Substitution variants of a minibinder against a Brevibacillus YopX domain protein

The target was the YopX protein domain-containing protein from Brevibacillus.

Target sequence: MREIKFRIWDKANEIIIQDDGHFYITADGDVIGVNDDLDISESVILMQYTGLKDRNGKEIYEGDIVKRNFEIGRVVINPISLGAEDYEIDDSGYFIGVVSYRPSEGYVLNKCKKFNDDDELQSKKSGVKIYPNHAEVIGNIYENPELLEEAQ

Starting binder sequence: MSIREELEEIAERLAERVIKIFREKLPKYSLREYDAGSDPYEASIYLLFENDETGDEAQVLINAYVDEDGDIRVEMYIDALREVIDKLVGALQ

This is the structural model for those sequences.
């Protein structure tokens, strides 16, 4: 069974509140505090669990900042035998991006920066696949906005 | 047979081997895309595989071309988890 759950960013107190019984969501999409039944929808930002876990087993939510490694191998093939003659790593590094929902693709990383293994910015990209086994949650846009700042 | 057709045949045969290797050694990965293109001196095939359990992708680009000396070259680029790259390369040796 796919787990449906959320976390919220409390705008006034500037904290993340996990889906641990402190709030619930109505069928109309309102966010209600459990202890006082107050509608807090305008006071919070709702972030849905993607259903994915990163390589360390950490749950990935909307608004998370994810570091995703990549590696590209280059293989020289014998044109007659079709066997591999040589192999090397052609490119490697990581993306840092924000977990966002796209209707046609589901959850992806947007506002990505691509870095090489020396932490040097190479390019910018959006719509990068998460690849959970390549991914690590390193923060989120509300608690860690500094992770999205460009290097100078 | 023209050089273009020869390059296309080489790329197609390598793609068939790659697909077979995934089926036999990486059975959790399913082929999602197969895109081929060519010009007179180059043939390319792009393969996209996806792990059915995790959503991880493996992208394989096959390129067969004629170099400046008139020799046929074949290269393959693999964008995937290192363990997938290692299994694919190992099976091609």
């Amino acid at each position: 069974m796919r787990e449906i759950k959320f976390r919220i960013w409390d705008k006034a107190n500037e904290i993340i509140i996990q889906d641990d019984g402190h709030f619930y969501i109505t069928a109309d999409g309102d966010v209600i505090g459990v202890n006082d039944d107050l509608d807090i929808s305008e006071s919070v930002i709702l972030m849905q669990y993607t259903g994915l876990k990163d390589r360390n087993g950490k749950e990935i939510y909307e608004g998370d900042i994810v570091k995703r490694n990549f590696e590209i191998g280059r293989v020289v093939i014998n044109p007659i035998s079709l066997g591999a003659e040589d192999y090397e790593i052609d490119d490697s590094g990581y993306f840092i991006g924000v977990v966002s929902y796209r209707p046609s693709e589901g959850y992806v990383l947007n506002k990505c920066k691509k870095f090489n293994d020396d932490d040097e910015l190479q390019s910018k990209k959006s719509g990068v696949k998460i690849y959970p086994n390549h991914a690590e949650v390193i923060g989120n846009i509300y608690e860690n906005p500094e992770l999205l700042e460009e290097a100078q | 047979m023209s050089i273009r057709e020869e390059l296309e045949e080489i790329a197609e045969r390598l793609a068939e081997r790659v697909i077979k290797i995934f089926r036999e050694k990486l059975p959790k990965y399913s082929l999602r895309e197969y895109d081929a293109g060519s010009d007179p001196y180059e043939a390319s095939i792009y393969l996209l595989f996806e792990n059915d359990e995790t959503g991880d992708e493996a992208q394989v680009l096959i390129n067969a071309y004629v170099d400046e000396d008139g020799d046929i070259r074949v290269e393959m680029y693999i964008d995937a988890l290192r363990e997938v790259i290692d299994k694919l390369v190992g099976a091609l040796q």

All structures and binding effects were computed rather than measured, and may be mistaken.

The variant p.Asp56Ser/p.Ala80Arg gave a predicted loss of affinity against the starting design, which remained the template. In binder strand 3, Asp56 had hydrogen-bonded to target Asn133, whereas serine only grazed target Tyr131. Arg80, in a loop, gained a backbone bond to target Glu71 but brought its positive charge near target Arg68. Either the missing bond or repulsion may have been responsible.

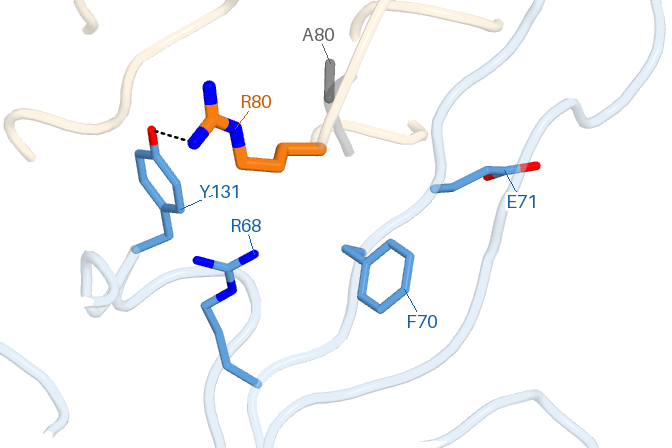
The p.Ala80Arg change near target Arg68, Glu71 and Tyr131, with the old side chain gray, the new one orange and target residues blue. In every panel, a dashed line is a polar contact in that particular model; some don't hold up in repeat predictions, and the text doesn't count them.

For p.Pro40Glu/p.Gln59Glu/p.Ile78Thr, affinity was expected to fall. Loop position 40 made no steady contact in either form. Strand 3 residue 59 lost its hydrogen bond to target Tyr131. Thr78 kept strand 4's backbone bond to target Gly73, but binder Arg82 and Ile85 stopped packing against target Glu71.

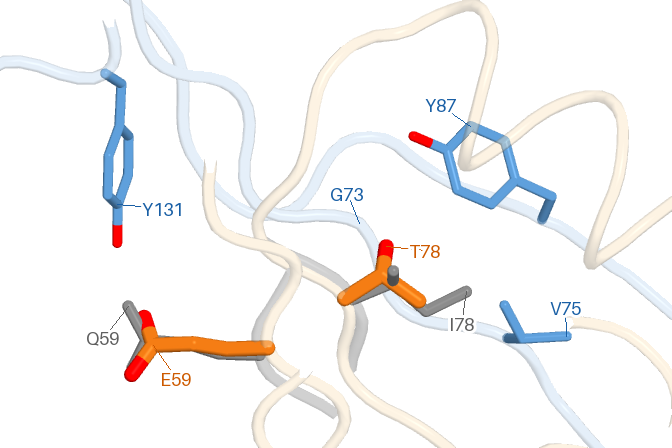
The p.Ile78Thr and p.Gln59Glu changes with target Gly73 and Tyr131.

With p.Glu57Tyr/p.Gln59Glu, a gain was predicted, and this variant became the template. In strand 3, Tyr57 gave up glutamate's hydrogen bond to target Tyr131 but still lay against it and target Lys129, surfaces suited to an aromatic ring. Glu59 kept its bond to Tyr131 this time, and binder Leu48 reached Lys129. Having now appeared in both a loss and a gain, Glu59 could not be credited alone.

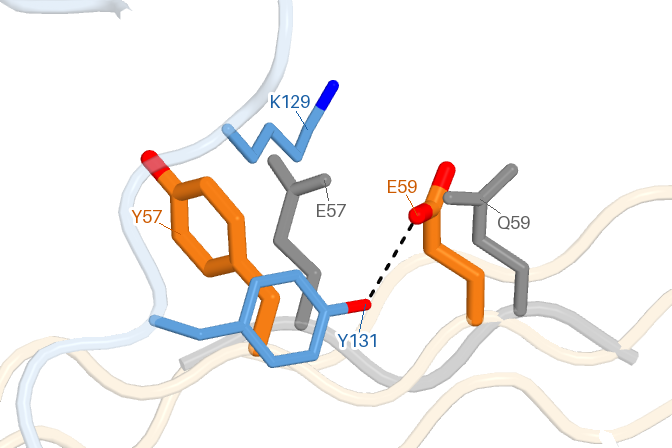
The p.Glu57Tyr and p.Gln59Glu changes with target Lys129 and Tyr131.

The pair p.Asp56Tyr/p.Leu81His was expected to reduce affinity sharply. Tyrosine rested on target Asn133 without aspartate's hydrogen bonds to its side chain and backbone. In the loop after strand 4, the more polar histidine only brushed target Asn133 and His134, where leucine had packed.

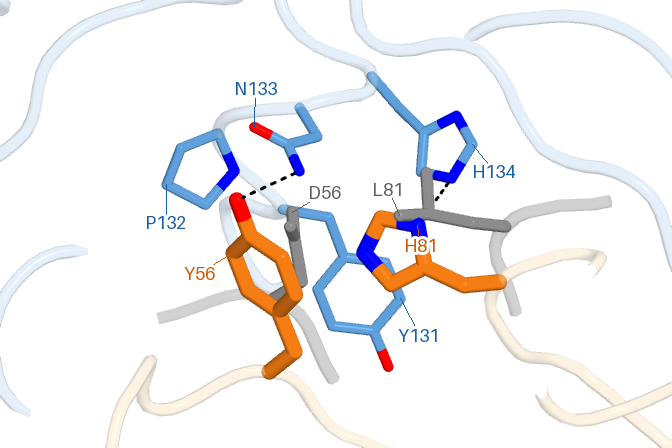
The p.Asp56Tyr and p.Leu81His changes with target Asn133 and His134.

Introducing p.Tyr57Thr/p.Glu59Ile produced a predicted loss. Thr57 gained a backbone hydrogen bond with target Tyr131 but no longer covered target Lys129. Ile59, whose side chain cannot hydrogen-bond, lost steady contact with the target.

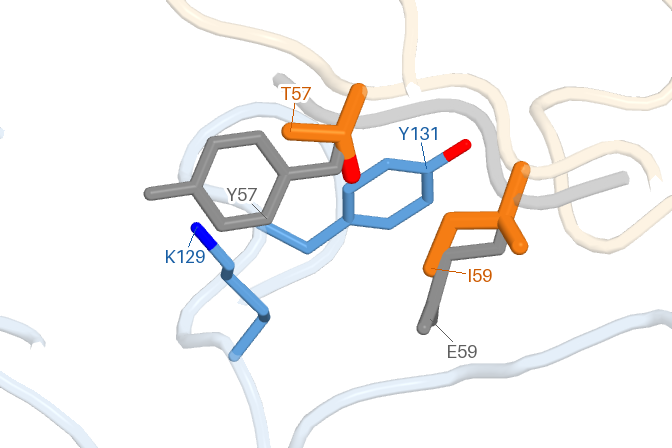
The p.Tyr57Thr and p.Glu59Ile changes with target Lys129 and Tyr131.

For p.Asp56Arg/p.Tyr57Leu, the predicted loss was large. Arginine touched target Asn133 without hydrogen-bonding to it, suggesting that a long, positive side chain could not stand in for aspartate. Leu57 kept contact with target Tyr131 but, like threonine, missed target Lys129.

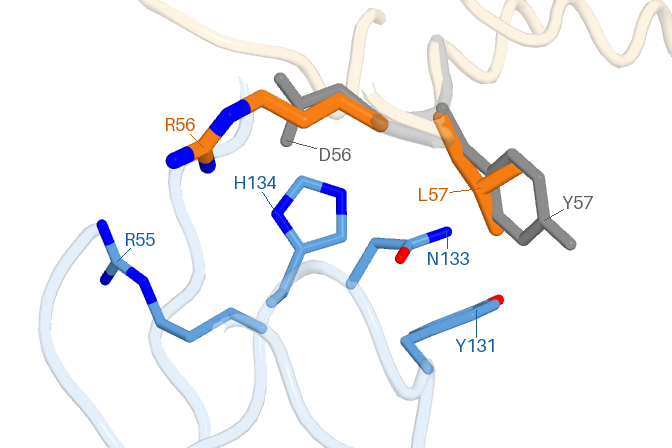
The p.Asp56Arg and p.Tyr57Leu changes near target Tyr131 and Asn133, with the old binder laid onto the new pose.

The variant p.Thr54Asp/p.Ile78Thr/p.Asp79Ser was expected to enhance affinity and replaced the template. In the loop before strand 3, threonine had only skimmed the target, while Asp54 hydrogen-bonded to target Asn133, a plausible source of the gain. Thr78 preserved the backbone pairing with target Gly73. Its neighbor Ser79 hydrogen-bonded to target Tyr131 but gave up aspartate's salt bridge with target Arg68.

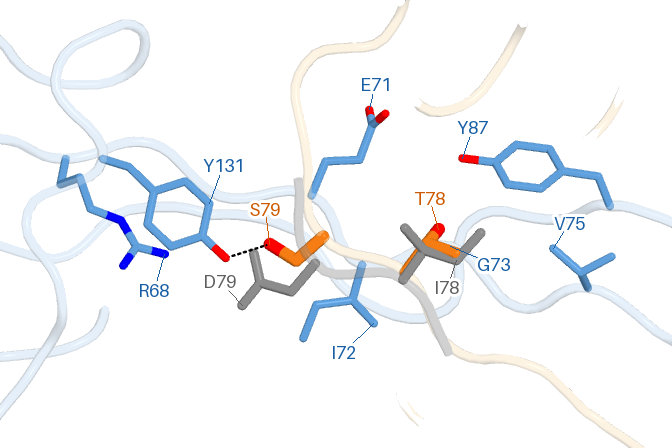
The p.Ile78Thr and p.Asp79Ser changes with target Arg68, Ile72, Gly73 and Tyr131.

Combining p.Arg17Lys/p.Ala58Asn/p.Glu59Asp led to a large predicted loss. In helix 1, lysine still packed against target Leu82 but lacked arginine's bonds to the backbone of target Ser81 and Leu82. In strand 3, Asn58 made only a glancing new contact with target Tyr131. The shorter Asp59 bonded to that tyrosine without packing against it, and binder Ser79 lost its bond there.

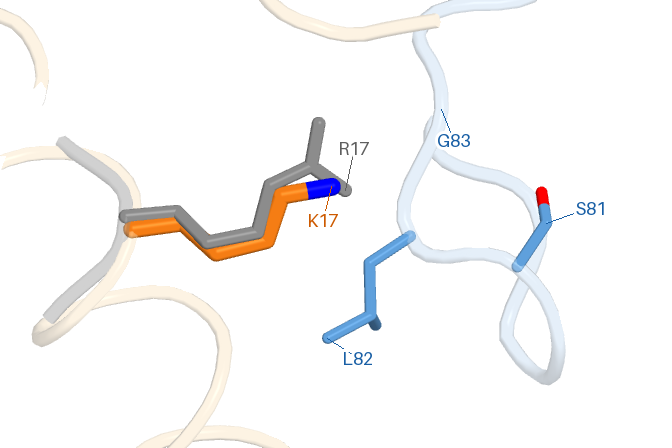
The p.Arg17Lys change with target Ser81, Leu82 and Gly83.

The variant p.Asp56Arg/p.Gln93Ile was expected to reduce affinity greatly. It could not be placed reliably on the target, so no new contacts could be read. The C-terminal Gln93 had scarcely met target Ala84, making removal of the bond between Asp56 and target Asn133 the likelier cause.

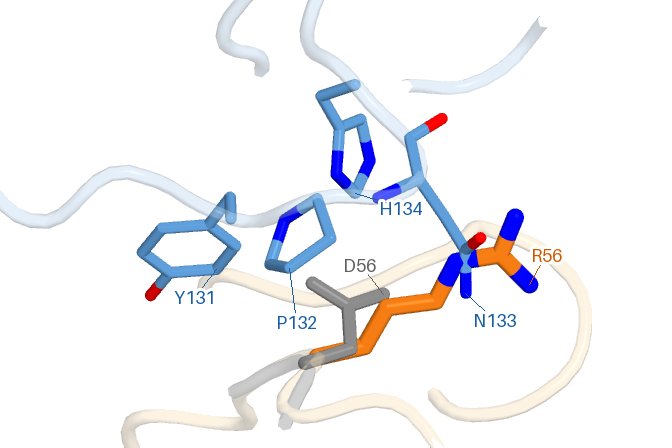
The p.Asp56Arg change near target Pro132 and Asn133, with the variant laid onto the earlier design's pose.

With p.Gly55Glu/p.Asp56Tyr/p.Val74Ile, predicted affinity dropped steeply. Glu55, in strand 3, remained peripheral, as glycine had been. Tyr56 made only slight contact with target Asn133, and binder Asp54 also lost its bond to that residue. In strand 4, Ile74 reproduced valine's contacts with target Ile77 and Pro79, which pointed to the Asn133 site as the problem.

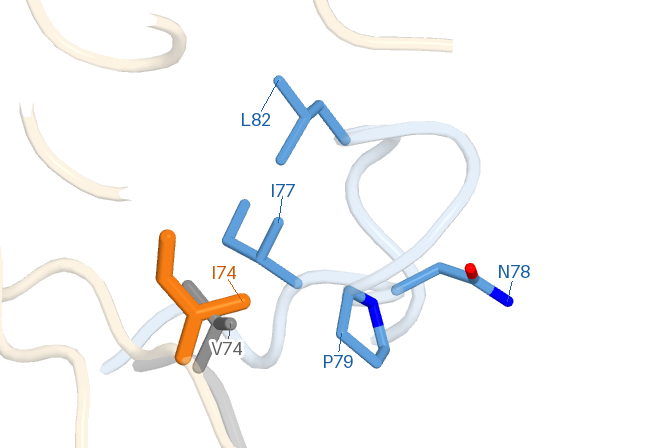
The p.Val74Ile change with target Ile77 and Pro79.

The changes p.Asp56Met/p.Ala80Trp/p.Arg82Tyr together brought a large predicted loss. Methionine lay against target Asn133 and His134 without a hydrogen bond. Loop residue 82 lost its salt bridge to target Glu71 and all steady contact. Trp80 added a backbone bond to Glu71 and packed against target Tyr87 and Ile89, which apparently did not compensate.

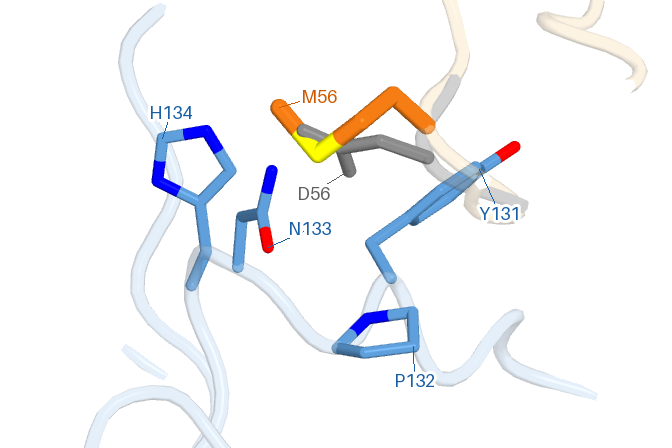
The p.Asp56Met change with target Pro132, Asn133 and His134.

The variant p.Arg17Leu/p.Ala80Asn left predicted affinity essentially unchanged and was not adopted. Leu17 packed against target Leu82, while Asn80, like alanine, hardly engaged the target. Arginine's hydrogen bonds thus seemed dispensable, and their absence alone was unlikely to explain the earlier Lys17 result.

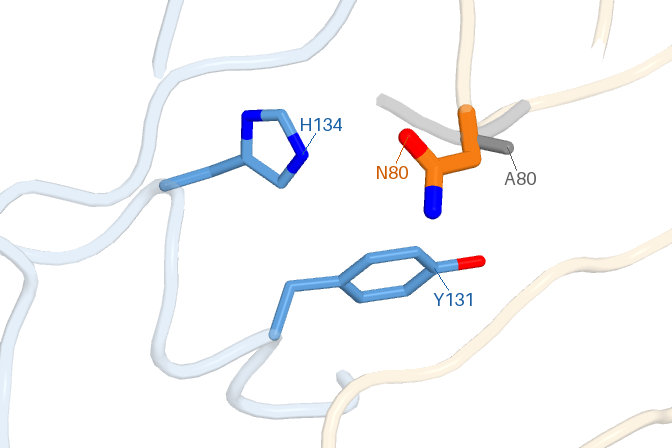
The p.Ala80Asn change with target Tyr131 and His134.

For p.Ser79Asp/p.Arg82Gly, a gain in affinity was predicted, making this the new template. The restored Asp79 hydrogen-bonded to target His134, where serine had bonded to target Tyr131. Gly82 forfeited the salt bridge to target Glu71, but binder Ala80 formed a backbone bond with that residue, and binder Leu81 now lay along target Asn69, Phe70 and Glu71. Glycine's flexibility may have let the loop extend the strand pairing, although neither change was tested alone.

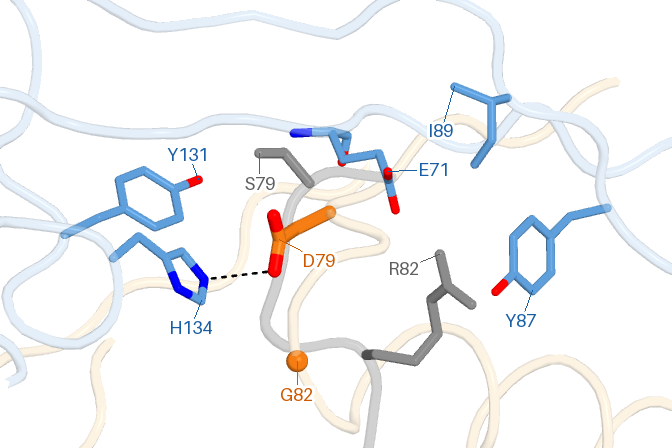
The p.Ser79Asp and p.Arg82Gly changes with target Glu71, Tyr131 and His134.

The variant p.Asp56Asn/p.Glu75Ala/p.Leu81Phe was expected to reduce affinity. Asn56 bonded to the backbone of target Asn133 instead of its side chain, and binder Asp54 lost its bond there. In strand 4, Ala75 touched target Arg74 but could not keep glutamate's salt bridge. Phe81 matched leucine's contacts, so the two lost acids were the likelier explanation.

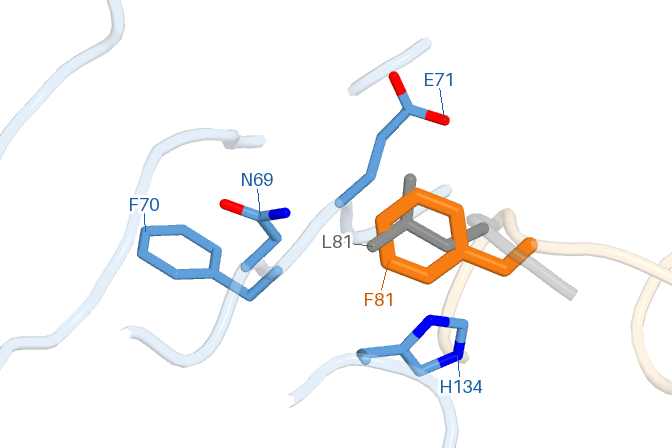
The p.Leu81Phe change with target Asn69, Phe70, Glu71 and His134.

With p.Glu59Phe/p.Met76Tyr came a predicted loss. Phe59 packed against target Ile72, abandoning glutamate's contacts with target Lys129 and Tyr131. In strand 4, Tyr76 kept the backbone bond to target Val75 and also reached target Ile77, but binder Ala80 lost its pairing with target Glu71. The added aromatic packing seemed a poor exchange for these bonds.

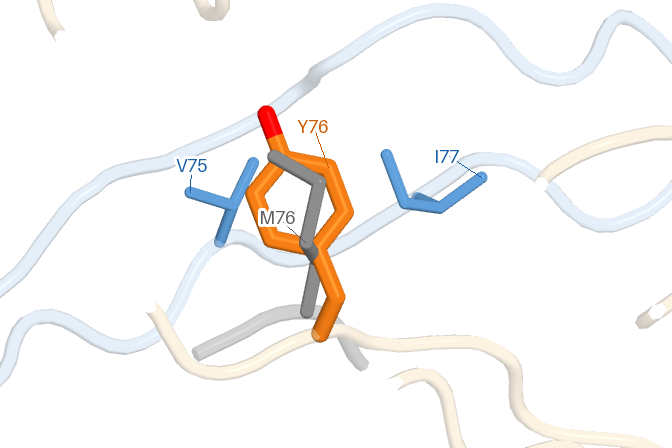
The p.Met76Tyr change with target Val75 and Ile77.

The pair p.Val74Leu/p.Glu75Lys was expected to reduce affinity. Leu74 retained valine's contacts with target Ile77 and Pro79. Lys75 replaced the salt bridge to target Arg74 with a like charge, which probably repelled it, and binder Ala80 again separated from target Glu71.

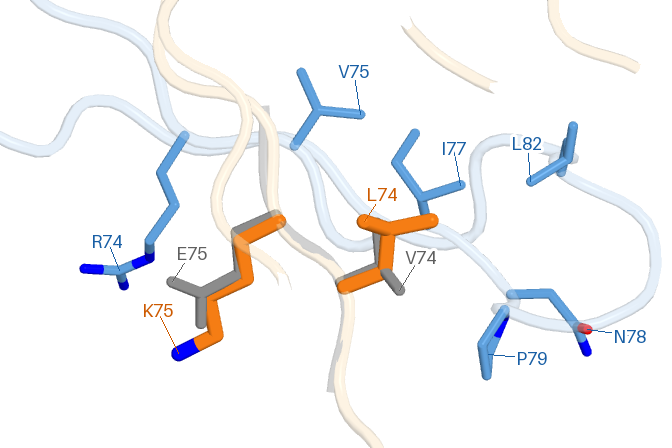
The p.Val74Leu and p.Glu75Lys changes with target Arg74, Ile77 and Pro79.

The best design overall carried p.Thr54Asp/p.Glu57Tyr/p.Gln59Glu/p.Ile78Thr/p.Arg82Gly. It showed a large predicted gain over the starting design, with a confidently modelled interface.

Final binder sequence: MSIREELEEIAERLAERVIKIFREKLPKYSLREYDAGSDPYEASIYLLFENDEDGDYAEVLINAYVDEDGDIRVEMYTDALGEVIDKLVGALQ

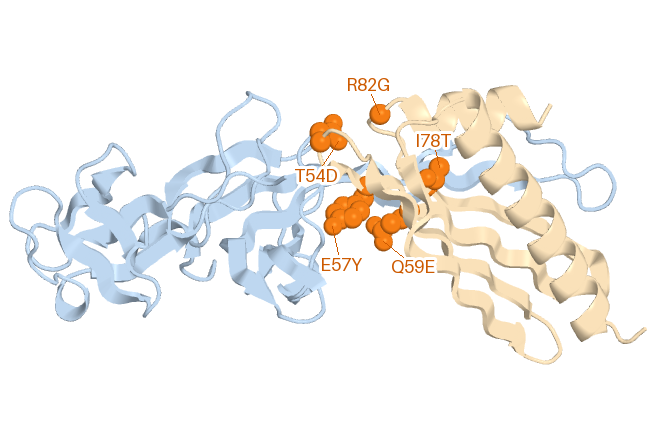
The final complex, with the target pale blue, the binder pale orange and side chains differing from the start shown as orange spheres.

The predictions favored a binder whose backbone at positions 74, 76, 78 and 80 paired with target Ile77, Val75, Gly73 and Glu71. Along this edge they favored acidic Glu75 opposite target Arg74, nonpolar Val74 and Leu81, and a small Ala80 and Gly82 in the loop. Binder Tyr77 and helix residues Leu14, Ile85 and Val89 supplied further packing. On the other side, they favored short acids at binder positions 54 and 56 for target Asn133, with an aromatic ring at 57 and a hydrogen-bonding glutamate at 59 for target Lys129 and Tyr131.

The predictions argued most consistently against replacing Asp56, since every variant that did so lost predicted affinity. They also disfavored nonpolar residues at binder position 59 and positive charges at 75 or 80, near target arginines. Because changes were always made in groups, these preferences for individual positions remained inferences.